Q: The target is a bacterial phosphodiesterase: METVRVFAAQPAAEALVLAHRGLWRERAHGNTPAALEAALVAGFGVETDVRDCRGELVISHDMPTGREQRFEDFLDCYVATGSTAPLAINVKADGLAAPIRAALDSHGIDDFFCFDMSVPDARGYAALGMRFFARLSELEPRSPLADRADGIWLDAFEGTWFDAALIREWLDRGRDVCVVSPELHGRPHEPLWALVRGCLSPPGGVAGRLMLCTDLPEEFVGVNA

The starting minibinder is: MIFKDDREYDMYMYKINSRFVKFYLDKYENSDDSEDKKYYYEMYEEHKYFRDKYEDKALNYKP

A: Every structure and outcome here is computed, and none has been measured.

Q: What do I2P and F3Y do together? In the binder's opening loop, Ile2 rests on target Phe7 and Phe44, while Phe3 grazes target Arg25 and Glu218.

A: The mutant ranks worse, with no reliable placement on the target. Proline may restrict the loop, but the two effects can't be separated.

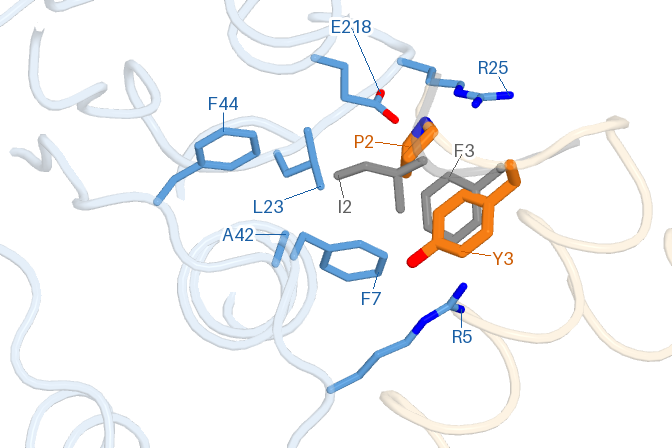
Overlay of I2P and F3Y near target Phe7, Arg25, Phe44 and Glu218, with old side chains gray, new ones orange and target residues blue. These views use one predicted model apiece and draw its polar contacts as dashes; the text counts only contacts that most of the models share.

Q: And I16L? Ile16, in the binder's first helix, lies against target Ala34, Glu37 and Ala38.

A: The modelled interaction gets weaker. The binder's position becomes uncertain, so contacts can't explain why.

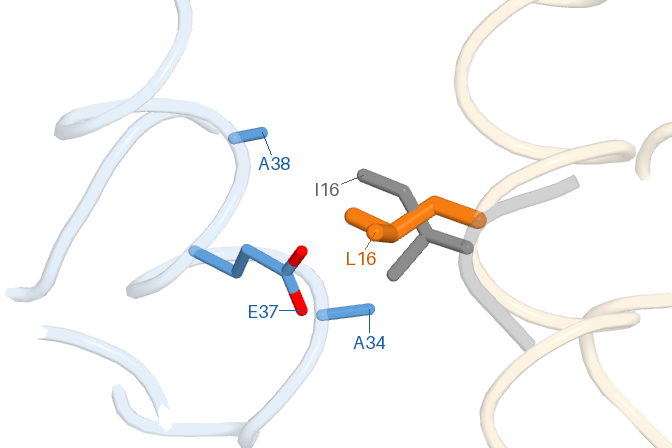
I16L beside target Ala34, Glu37 and Ala38.

Q: Further along that helix, Arg19 forms a salt bridge with target Glu37. How does R19H fare?

A: It is predicted to destabilize the complex, and no dependable pose emerges. Histidine, shorter and mostly neutral, probably can't sustain the bridge.

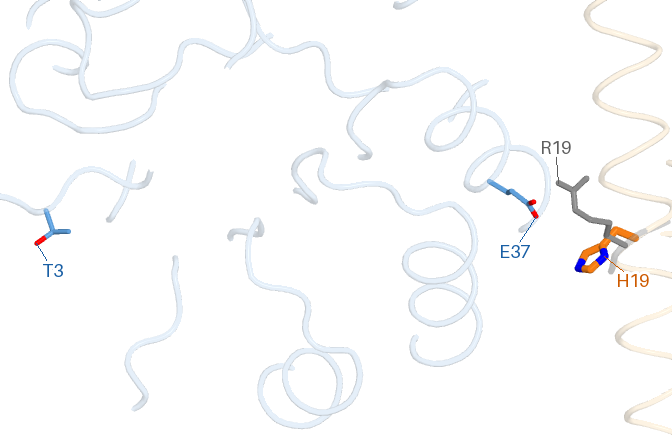
R19H near target Thr3 and Glu37.

Q: What about Y9F, where the first helix's Tyr9 leans on target Arg25?

A: It ranks far better and becomes the working design. Phe9 contacts target Leu23 and Trp24 as well as Arg25, and binder Phe3 gains a backbone hydrogen bond to target Glu218. Without its hydroxyl, the ring may settle more easily against this largely nonpolar patch.

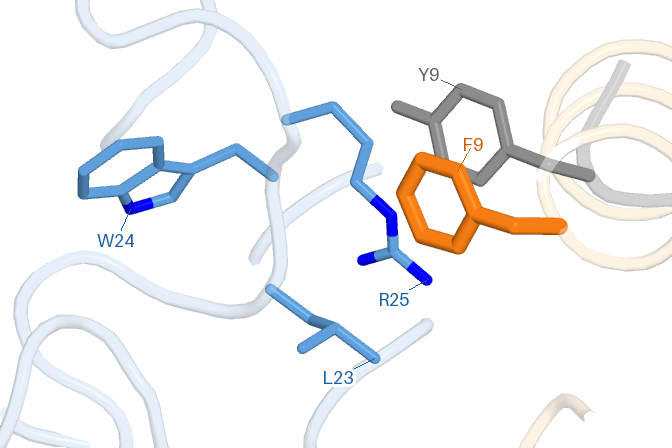
Y9F with target Leu23, Trp24 and Arg25.

Q: In the binder's second helix, Phe50 covers target His29 and Thr32. What happens with F50K?

A: The modelled interaction gets much weaker, and the binder has no trustworthy placement. A charged side chain likely suits this spot less than a hydrophobic one.

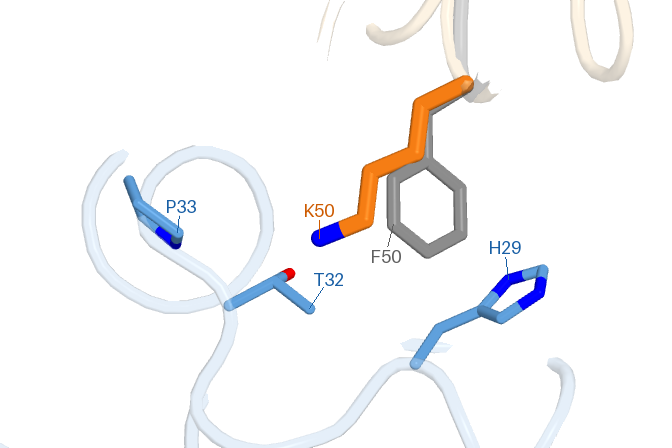
Overlay of F50K near target His29, Thr32 and Pro33.

Q: And Y12V? The first helix's Tyr12 sits against target Ala38 and Val41.

A: The ranking hardly moves, so Tyr12 stays. Valine makes no lasting target contact, and binder Phe3 loses its hydrogen bond, suggesting that neither interaction is essential.

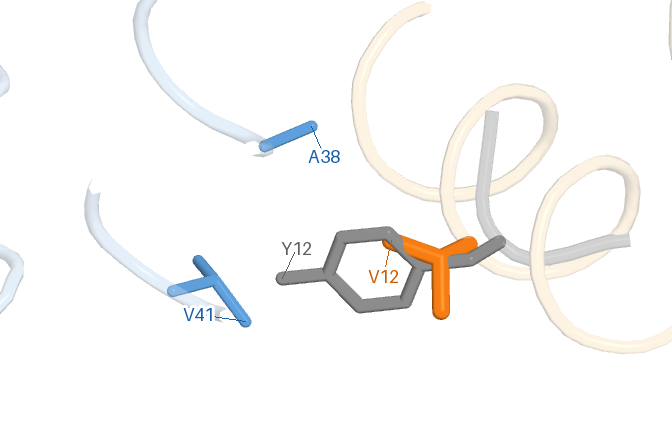
Y12V opposite target Ala38 and Val41.

Q: Met43, in the second helix, rests on target Gln69. What does M43S do?

A: This mutant ranks worse. Serine makes no consistent contact, probably being too short, and binder Phe3's hydrogen bond again disappears.

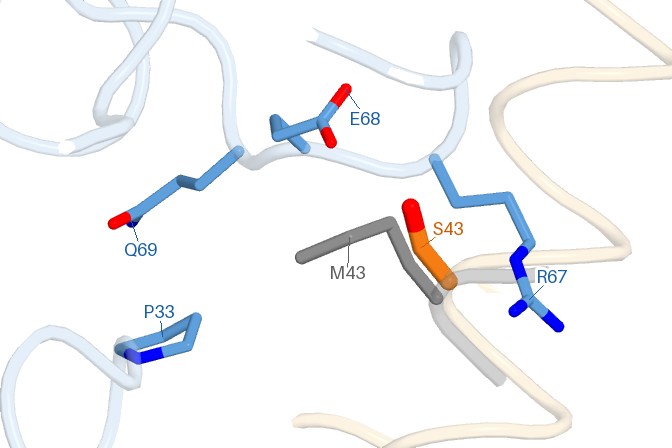
M43S near target Pro33, Arg67 and Gln69.

Q: Its neighbour Glu42 only brushes target Gly66 and Arg67. How about E42D?

A: It is predicted to stabilize the complex greatly and is carried forward. Asp42 nestles against Arg67 in a salt bridge, and binder Tyr39 gains packing with target Asp73. The shorter side chain seems to position the same charge better.

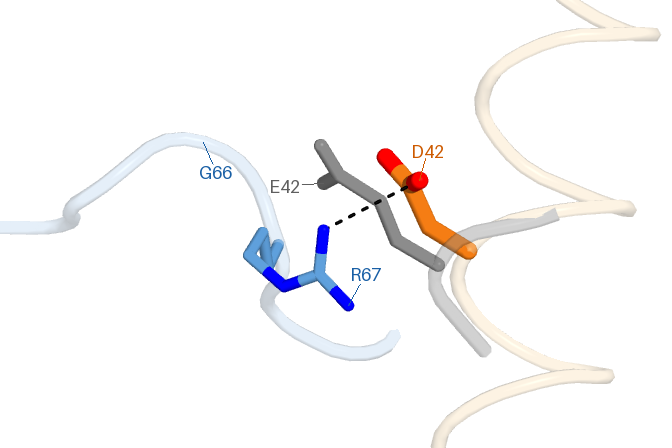
E42D beside target Gly66 and Arg67.

Q: What of Y40V, E46K and Y54I together? In the second helix, Tyr40 grazes target Arg70, Glu46 skims target Thr32, Pro33 and Arg67, and Tyr54 hydrogen-bonds to target His29.

A: The mutant ranks far worse. The binder docks differently: Val40 has no regular partner, Lys46 pairs with target Asp116 but approaches the like-charged Lys92, and Ile54 meets target Pro120. Repulsion between Lys46 and target Arg67 may disfavor the original pose, though no substitution is isolated.

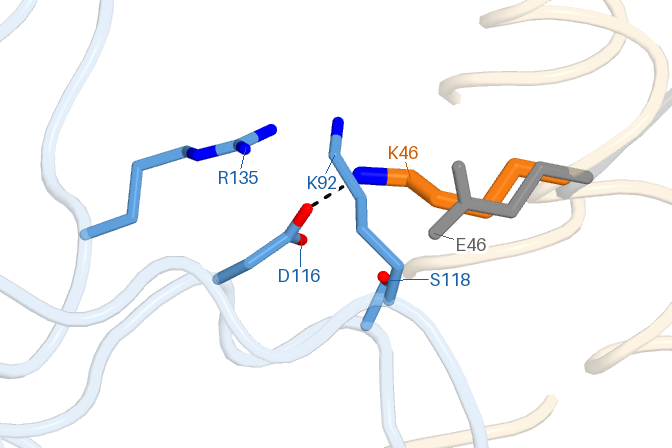
Overlay of E46K near target Lys92, Asp116, Ser118 and Arg135.

Q: Asp6, early in the first helix, has a salt bridge to target Arg25. What does D6E do?

A: The modelled interaction gets much weaker. Glu6 keeps the bridge and adds packing on Arg25, while binder Lys57 loses its bridge to target Glu26. These contacts don't readily explain so large a drop.

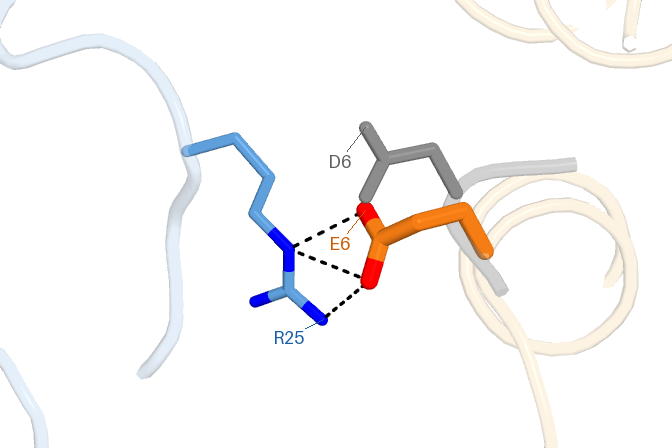
D6E next to target Arg25.

Q: And E46K with K53R? Binder Glu46 lightly touches target Thr32, Pro33 and Arg67, and Lys53, also in the second helix, lies on target His29.

A: The pair is predicted to destabilize the complex severely. The pose shifts, leaving Lys46 just brushing target Asp116 and Arg53 without a steady partner. Both displaced mutants share E46K, which casts suspicion on that positive charge without proving it responsible.

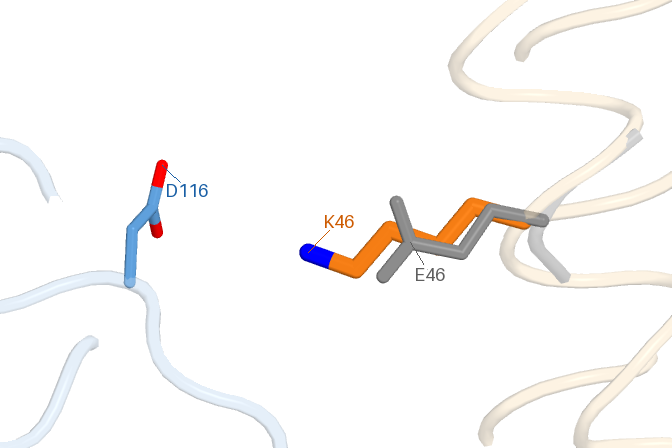
Overlay of E46K near target Asp116.

Q: How about E46A with F50Y? Binder Glu46 skims the same residues, and Phe50 covers target His29 and Thr32.

A: The mutant ranks worse. Ala46 loses touch with the target, while Tyr50 keeps phenylalanine's partners. The missing charge or the added hydroxyl could be the cause.

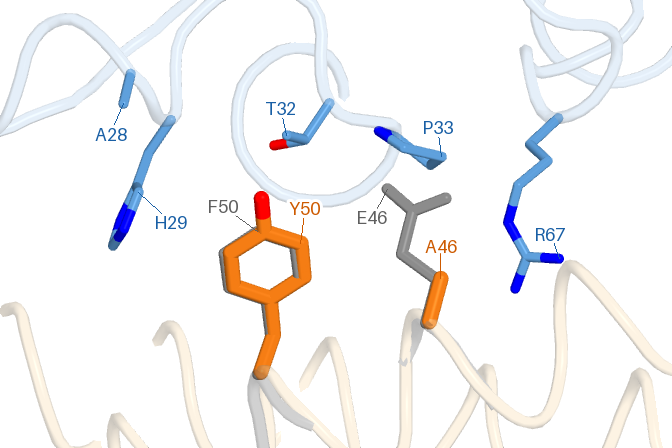
E46A and F50Y near target His29, Thr32, Pro33 and Arg67.

Q: What about I16L with E46D? Binder Ile16 contacts target Ala34, Glu37 and Ala38, and Glu46 still only grazes its partners.

A: The modelled interaction gets stronger, and both join the working design. Asp46 forms a salt bridge with target Arg67, and Leu16 contacts Ala34 and Glu37. Binder Phe20 gains target Ala34, while Tyr12 loses target Val41. Since I16L alone ranked worse earlier, the bridge is the likelier help, but the background has also changed.

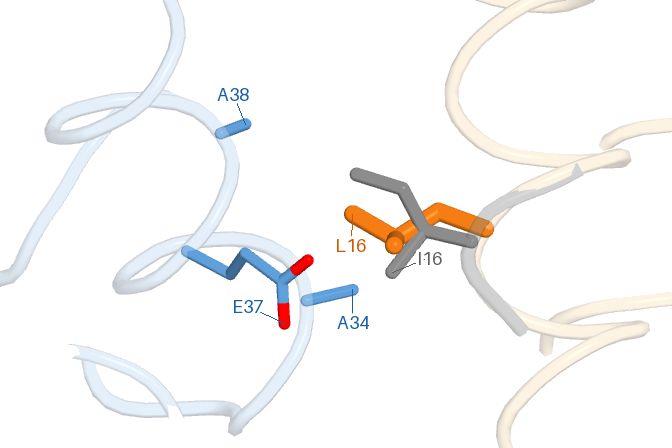
I16L against target Ala34, Glu37 and Ala38.

Q: And F9Y with Y54N? Binder Phe9 lies on target Leu23, Trp24 and Arg25, and Tyr54 hydrogen-bonds to target His29.

A: This ranks far worse. Tyr9 hydrogen-bonds to the backbone of Leu23 and Arg25 but no longer packs against Leu23, and Asn54 scarcely reaches His29. Binder Phe3 regains target Glu218, and Phe20 trades target Cys77 for Glu37. The result fits the earlier preference for Phe9, though Y54N may contribute.

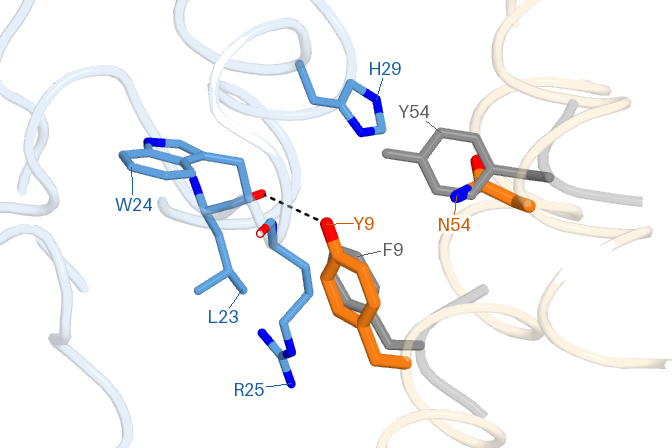
F9Y and Y54N with target Leu23, Trp24, Arg25 and His29.

Q: What do D6E, H47T and F50L do together? Binder Asp6 pairs with target Arg25, the second helix's His47 rests on target Pro33, and Phe50 covers target His29 and Thr32.

A: They are predicted to stabilize the complex and are kept. Glu6 bridges to and packs against Arg25, Thr47 has no persistent contact, and Leu50 retains phenylalanine's partners. Binder Met43 now reaches Pro33, Tyr54 packs against His29, and Tyr24 hydrogen-bonds to target Asp73, while Lys57 loses target Glu26. D6E alone ranked far worse earlier, so smaller residues at 47 and 50 may help the second helix settle, but neither is tested alone.

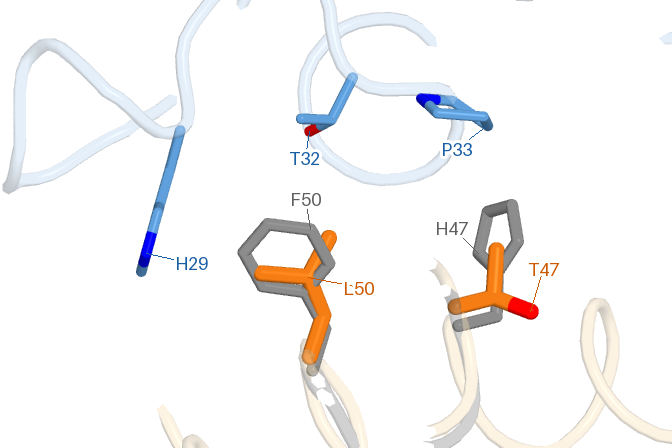
H47T and F50L near target His29, Thr32 and Pro33.

Q: Which design ranks best overall?

A: That last mutant, which carries D6E, Y9F, I16L, E42D, E46D, H47T and F50L. It ranks far better than the start, with a confidently predicted interface.

Its sequence is: MIFKDEREFDMYMYKLNSRFVKFYLDKYENSDDSEDKKYYYDMYEDTKYLRDKYEDKALNYKP

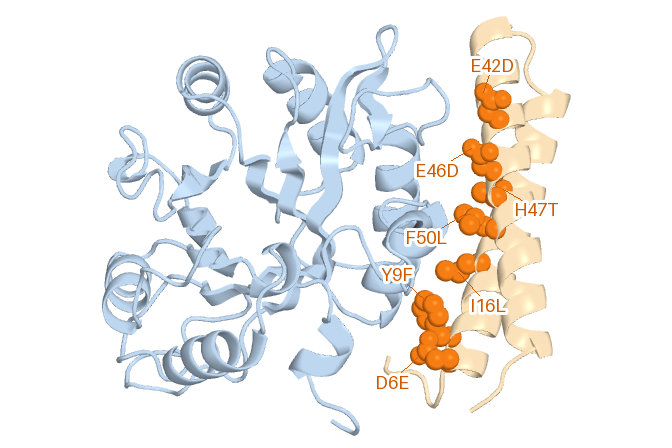
The final complex, with the target pale blue, the binder pale orange and side chains that differ from the start as orange spheres.

Q: What does this target want from a binder?

A: The predictions favor nonpolar packing flanked by matched charges. They support phenylalanine at binder position 9 against target Leu23, Trp24 and Arg25, a long side chain like methionine at 43 by target Pro33 and Gln69, and a hydrophobic one at 50 over target His29 and Thr32. Binder Met13, Leu16 and Phe20 cover the target helix around Ala34, while Tyr12 appears replaceable.

Among charges, they favor aspartate at binder position 42, and probably 46, facing target Arg67, and arginine at 19 facing target Glu37. The final model also pairs binder Glu6 with target Arg25 and binder Asp36 with target Arg70. Binder Tyr24 and Tyr39 hydrogen-bond to target Asp73, and Tyr54 to target His29.

The predictions argue against lysine at binder position 50 and probably 46, tyrosine at 9, histidine at 19 and serine at 43. I16L and D6E call for caution, since each ranks worse alone and improves the ranking only alongside other substitutions.